Q: What is the target, and where does the binder sit?

A: It is a phage tail assembly protein from Bacillales. The site spans several helices and a loop, mixing hydrophobic and acidic side chains. All structures and outcomes here are computed, not measured.

Q: The target sequence is: MSKNDVVMIELDRPRELRYGHKAIKRLLAMTGKDIENLSTEDLDLEDLEKYLYCGLLSDARDNNETLTLEQMEDLLDQAPSFAELIEKMNHALESAFGEMVEGNEPVGKQPKTKASPGKSR

The 93-residue minibinder starts as: SALKKAIELIKKAFPPDSPDVQKLIREIEKIIKDGKEDARTVNRLLKFYRKVHAKELEKAKSLSEKEQLELMIKTSFIMGYLIKYGFVLALNN

A model of the two together, with the target as the first chain:
Amino acid sequence: MSKNDVVMIELDRPRELRYGHKAIKRLLAMTGKDIENLSTEDLDLEDLEKYLYCGLLSDARDNNETLTLEQMEDLLDQAPSFAELIEKMNHALESAFGEMVEGNEPVGKQPKTKASPGKSR
Amino acid sequence: SALKKAIELIKKAFPPDSPDVQKLIREIEKIIKDGKEDARTVNRLLKFYRKVHAKELEKAKSLSEKEQLELMIKTSFIMGYLIKYGFVLALNN
Repeated sequence: MSKNDVVMIELDRPRELRYGHKAIKRLLAMTGKDIENLSTEDLDLEDLEKYLYCGLLSDARDNNETLTLEQMEDLLDQAPSFAELIEKMNHALESAFGEMVEGNEPVGKQPKTKASPGKSR
Repeated sequence: SALKKAIELIKKAFPPDSPDVQKLIREIEKIIKDGKEDARTVNRLLKFYRKVHAKELEKAKSLSEKEQLELMIKTSFIMGYLIKYGFVLALNN
């Protein structure tokens, strides 16, 4: 899995979708931390807007823009398709989660005989 | 638990007779039974989920555009739900 995937969404301009630690903390605050109490009715379109809002804040700040949650409806209407929004969101979120776990690859399960100097055989 | 809810959502969204979907459900059940609900385990589950998701979307190309979109939306929200759970687990460490 490559870690150099930059996720861009075509909106009013190309915007970077990125989930750093601050973005993730905001997302959890806006959508709730009690995951185990969620029901199937919590899967709706308004959560999609919150997810995308949190991921677009860093781009807005880098471009000296103020982005509000209220602006998201009009902004996301400019996307090529709803399917692309969802695909890009999941791609960026999964990439960020993999980085947070540290060592997407199971380094501890990969025996390195080069790193075992106690045995010359 | 969040993974028990994920199983219920998967059963509603995916074709229940798919062998890949059944295997996905069994993997989740094993994680619950073993009590290994940590971020690294959820990360591996997400990789398998993505593979099953891609296969089911490919199979669904014979369905109407409306049915394809509905499947894609439901299954993608489940993926987002699992990723959010993964972040909660990771941030608690």

Each round mutates the incumbent, the best design so far. Does R50L+F87W make a better or a worse binder?

A: A worse one, by prediction. On binder helix 3, Leu50 cannot keep arginine's salt bridge to target Glu94. On helix 4, Trp87 retains phenylalanine's contacts with target Ile24, Ala96, Phe97 and Met100, though its bulk may disturb neighbors. Either mutation could be responsible.

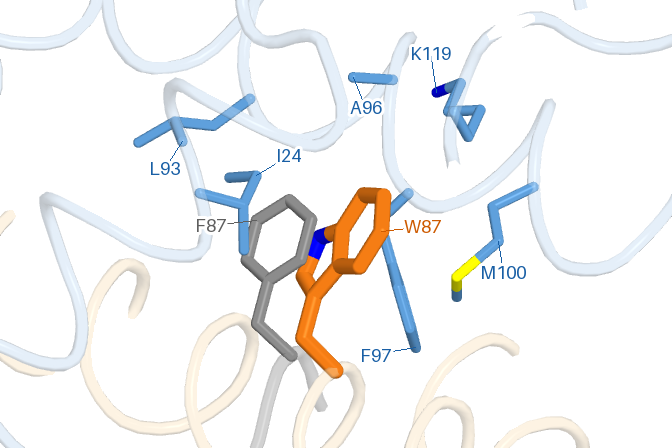
F87W beside target Ile24, Phe97 and Met100, with the old side chain gray, the new one orange and target residues blue. In every panel, a dashed line is a polar contact in that particular model; the text counts only contacts that most of the models share.

Q: R40K+K84H: good idea or bad?

A: Bad; predicted binding drops. Binder position 40 still touches target Val101. On helix 4, His84 trades lysine's hydrogen bonds with target Thr31 and Gly32 for one with Tyr51, perhaps because it lacks the reach.

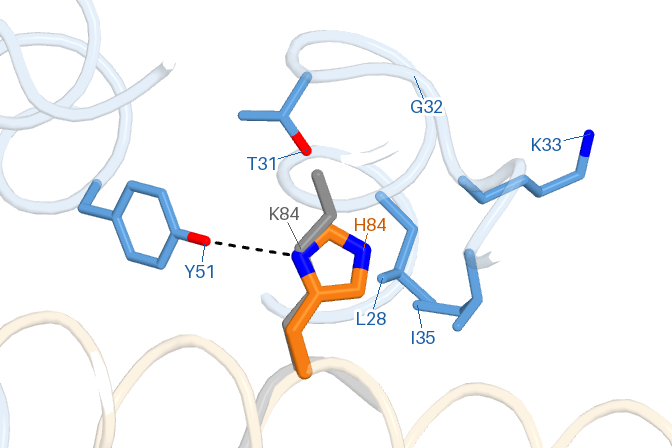
K84H near target Thr31, Gly32 and Tyr51.

Q: Can Y81V+A90I be regarded as beneficial?

A: No, it is predicted to be inconsequential, so the incumbent stays. On helix 4, Val81 keeps tyrosine's contacts with target Ile35 and Leu38, while Ile90 reaches beyond target Met100 to Phe97 and Val101. Contacts lost nearby may offset that gain.

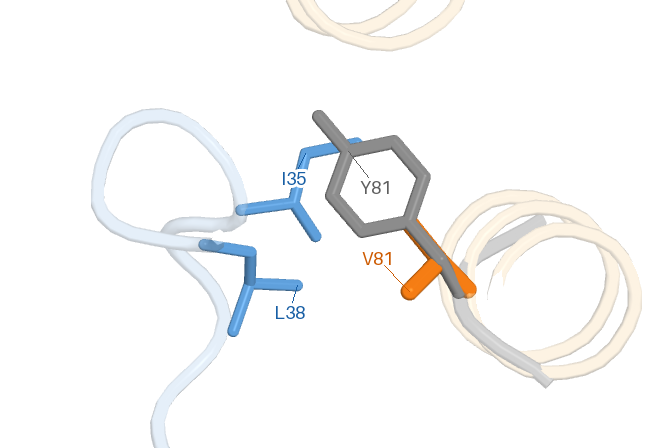
Y81V against target Ile35 and Leu38.

Q: How does M79W+F87Y compare with the incumbent?

A: It falls short in predicted affinity. Binder Trp79 spreads from target Asn90 onto Leu93 and Glu94. Binder Tyr87 gains a hydrogen bond to the target's Phe97 backbone but loses Ala96. A hydroxyl may be costly in such hydrophobic surroundings.

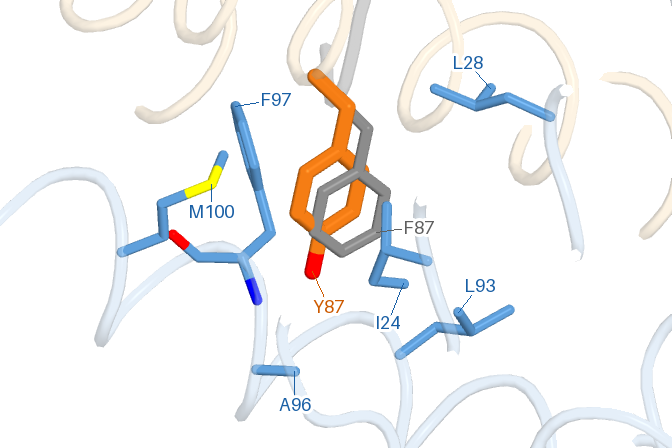
F87Y among target Ile24, Ala96, Phe97 and Met100.

Q: Is the binder better or worse with F77D+F87L?

A: Worse, as modelled, and its pose shifts. On helix 4, Phe77 lies against target Leu43, Asp44 and Leu48, whereas aspartate keeps only Leu43. Binder Leu87 loses target Ala96. Removing two rings and placing a charge beside leucine probably weakens the packing.

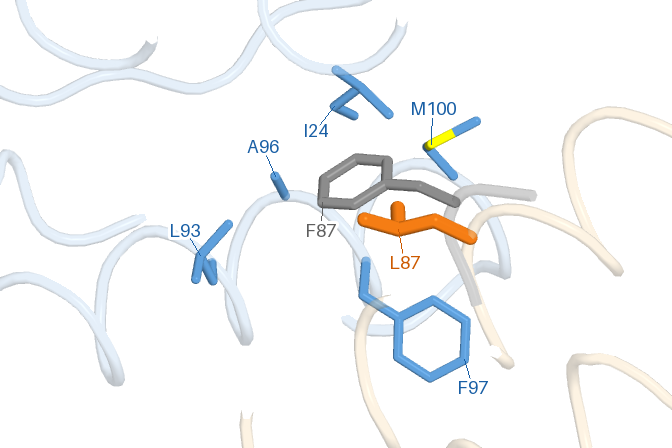
F87L among target Ile24, Ala96, Phe97 and Met100.

Q: Is M79R+A90L a good idea for binding?

A: Yes, predicted affinity rises, and this becomes the incumbent. Binder Arg79 keeps methionine's contact with target Asn90 and adds a salt bridge to Glu94. Binder Leu90 covers target Phe97 as well as Met100. Both charge pairing and extra hydrophobic contact may help.

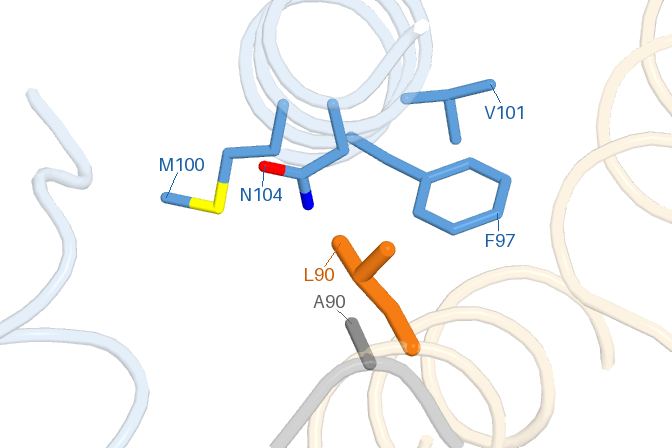
A90L near target Phe97, Met100 and Val101.

Q: Does A2W+R50N benefit engagement of the target?

A: Yes, it is predicted to, and both mutations carry forward. On helix 1, Trp2 rests against target Lys33 and Ile35, where alanine touched Ile35 and made a backbone hydrogen bond to Glu36. Binder Asn50 replaces the salt bridge to target Glu94 with a hydrogen bond, perhaps affordable because binder Arg79 already pairs with that charge.

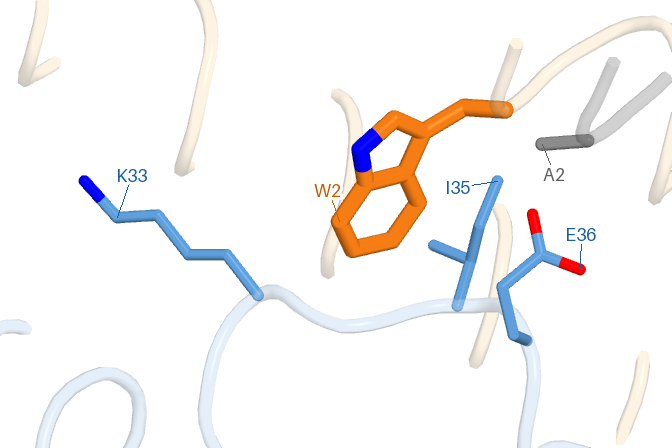
A2W beside target Lys33, Ile35 and Glu36.

Q: How does H53R+I73L measure up?

A: It outperforms the incumbent in the predictions and replaces it. On helix 3, His53 has no lasting target contact, but arginine forms a salt bridge to target Glu87. On helix 4, Leu73 only grazes target Leu43 and Ile86, where isoleucine engaged both plus Phe82. Elsewhere, binder Lys74 pairs with target Glu41. The polar gains may outweigh the lost packing.

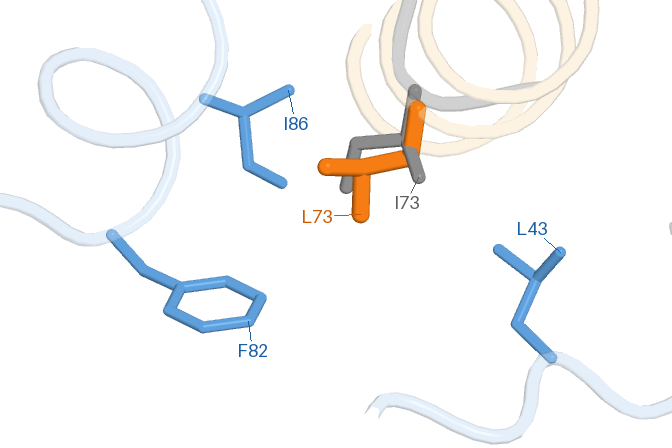
I73L near target Leu43, Phe82 and Ile86.

Q: Does N50S+F77S give a better or a worse binder?

A: A far worse one, by prediction. Binder Ser50 loses the hydrogen bond to target Glu94. Binder Ser77 bonds to the target's Thr40 backbone but gives up the ring's packing against Leu38, Thr40 and Leu43. Serine seems too small for either job.

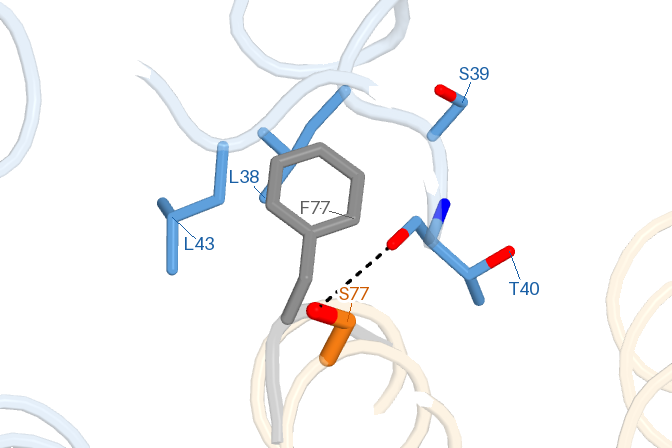
F77S beside target Leu38, Thr40 and Leu43.

Q: R53W+K84L: good or bad for binding?

A: Bad; predicted binding drops sharply. Binder Trp53 forfeits the salt bridge to target Glu87. Binder Leu84 touches target Leu27, Leu28 and Tyr51, but cannot make lysine's hydrogen bonds to Thr31 and Gly32. Added hydrophobic contact apparently cannot replace these polar links.

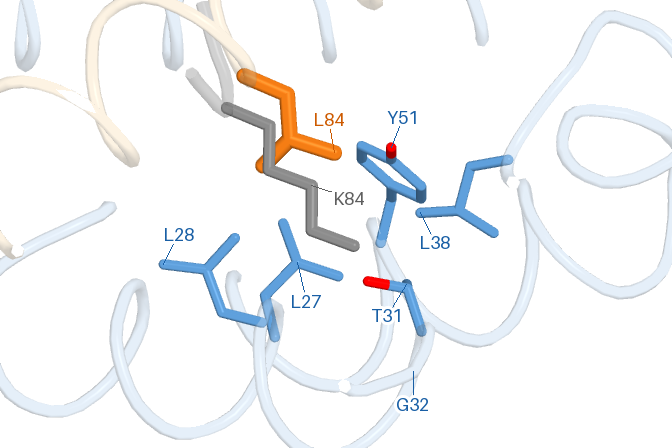
K84L among target Leu27, Leu28, Thr31 and Tyr51.

Q: Would N43M+G86D count as beneficial?

A: No, it is predicted to be severely detrimental, with no reliable placement of the binder. In the incumbent, Asn43 on helix 3 meets target Phe97 and Val101, and Gly86 on helix 4 just brushes that Phe97. Aspartate might crowd the ring with a charge, but there are no dependable new contacts to confirm it.

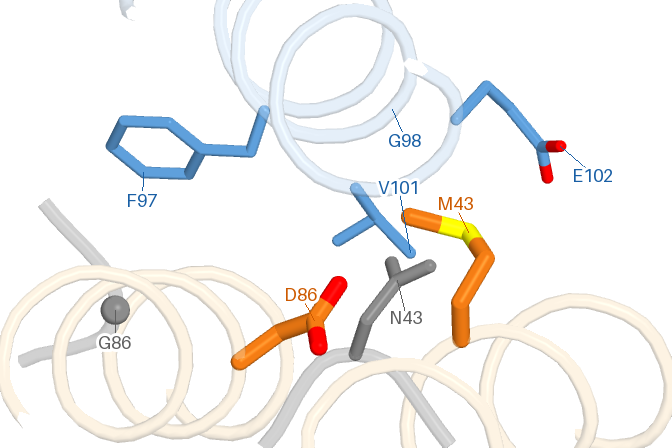
N43M+G86D near target Phe97 and Val101.

Q: Where does R40K+R53K stand against the incumbent?

A: It matches it closely in predicted affinity and is not kept. Binder Lys40 still touches target Val101, and binder Lys53 preserves the salt bridge to target Glu87. Either long, positive side chain seems to serve.

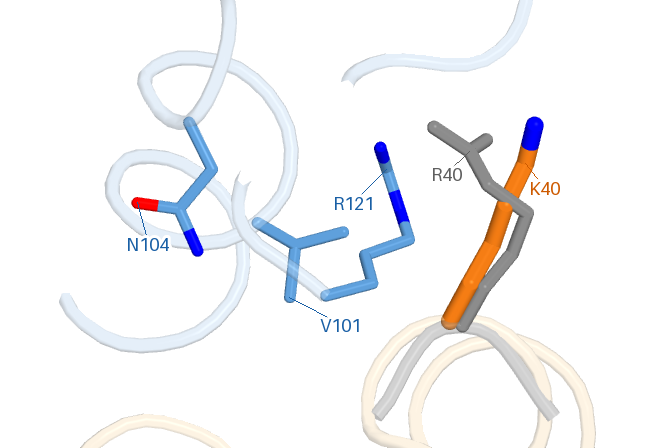
R40K beside target Val101 and Asn104.

Q: Better or worse with K84M+V88E?

A: Far worse, as computed. Binder Met84 contacts target Leu27, Leu28, Ile35 and Tyr51 but lacks lysine's hydrogen bonds. One helical turn along, Val88 sits against target Leu28 and Lys33, whereas glutamate hardly reaches Leu28. Its charge probably suits that spot poorly.

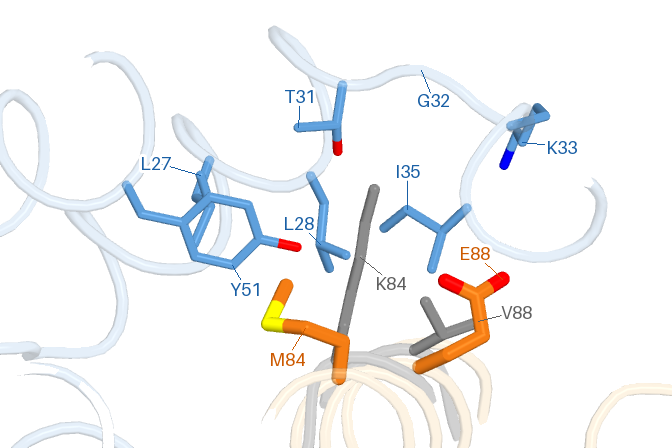
K84M+V88E among target Leu28, Thr31, Lys33 and Tyr51.

Q: Is K84L+F87A a good idea or a bad one?

A: Bad; predicted binding falls steeply, and no trustworthy pose emerges. The mutations remove the amine that bonds to target Thr31 and Gly32 and the ring that sits among target Ile24, Ala96, Phe97 and Met100, plausibly two anchors at once.

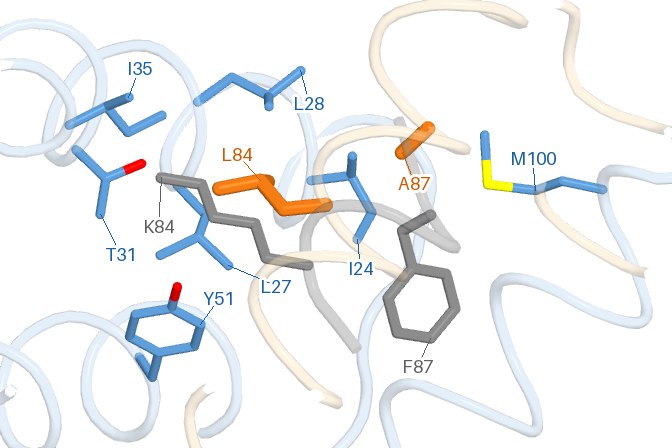
K84L+F87A near target Ile24, Leu28, Thr31 and Met100.

Q: Is A39L+Y81W beneficial?

A: No, it is strongly detrimental in the predictions. On helix 3, Leu39 still meets target Phe97, and binder Trp81 still meets target Ile35 and Leu38. Elsewhere, binder Lys74 loses target Glu41, and binder Leu90 loses target Phe97. Crowding is possible, but the contacts do not explain so large a drop.

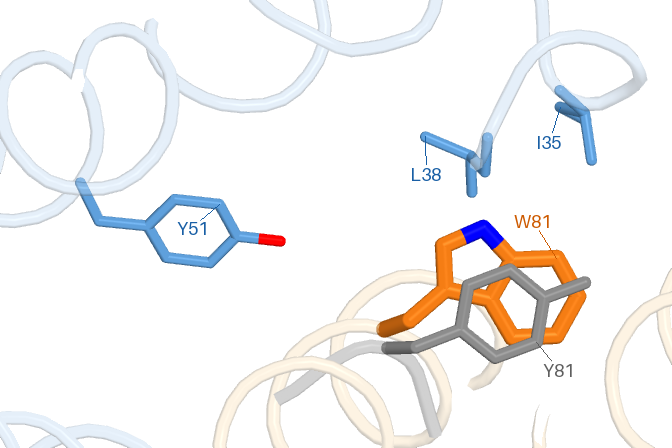
Y81W beside target Ile35, Leu38 and Tyr51.

Q: How does N43E+K84M compare in affinity?

A: It is predicted to fall short. Binder Glu43 keeps asparagine's contacts with target Phe97 and Val101, but puts a charge beside them. Binder Met84 again exchanges hydrogen bonds to target Thr31 and Gly32 for hydrophobic contact, which may be a poor trade.

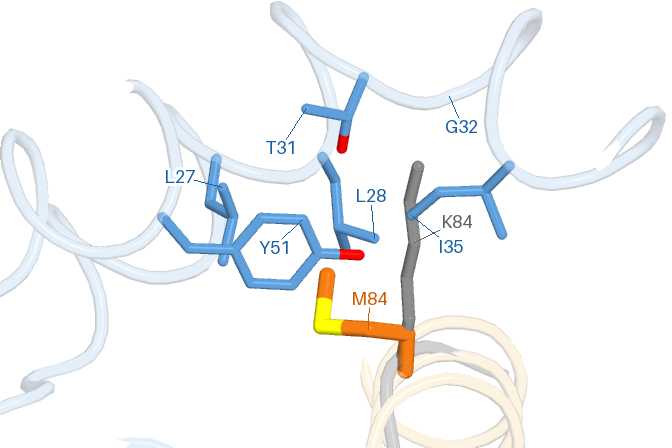
K84M among target Leu28, Thr31, Gly32 and Tyr51.

Q: Which design is best overall?

A: The one carrying A2W+R50N+H53R+I73L+M79R+A90L, predicted to bind far better than the start, with a confidently modelled interface. Its sequence is: SWLKKAIELIKKAFPPDSPDVQKLIREIEKIIKDGKEDARTVNRLLKFYNKVRAKELEKAKSLSEKEQLELMLKTSFIRGYLIKYGFVLLLNN

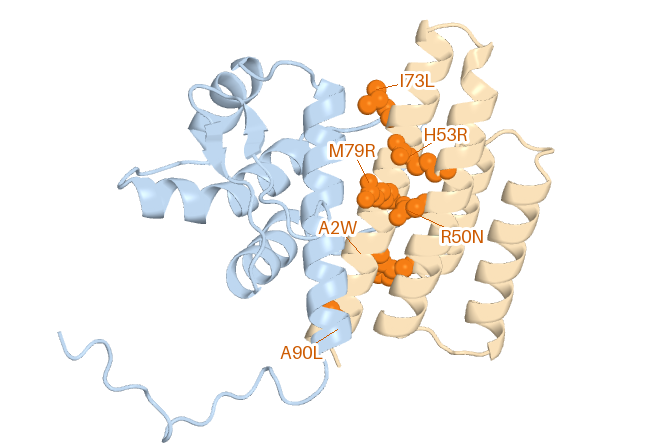
The final complex, with the target pale blue, the binder pale orange and side chains that differ from the start as orange spheres.

Q: What does this target want from a binder?

A: Mutations come in pairs here, so individual roles are inferred. The predictions favor a hydrophobic face on binder helix 4: Phe77 against target Leu38 and Leu43, and Phe87 and Leu90 around target Phe97 and Met100. Binder Trp2 extends the packing to target Lys33 and Ile35.

They also favor specific polar partners: binder Lys84 for target Thr31 and Gly32, binder Arg79 and Asn50 for target Glu94, and arginine or lysine at binder position 53 for target Glu87.

Every variant replacing binder Phe77, Lys84 or Phe87 is predicted to bind worse. The predictions also caution against acidic residues at binder positions 43, 77, 86 and 88, which face hydrophobic surface, and against enlarging positions 39 and 81 together.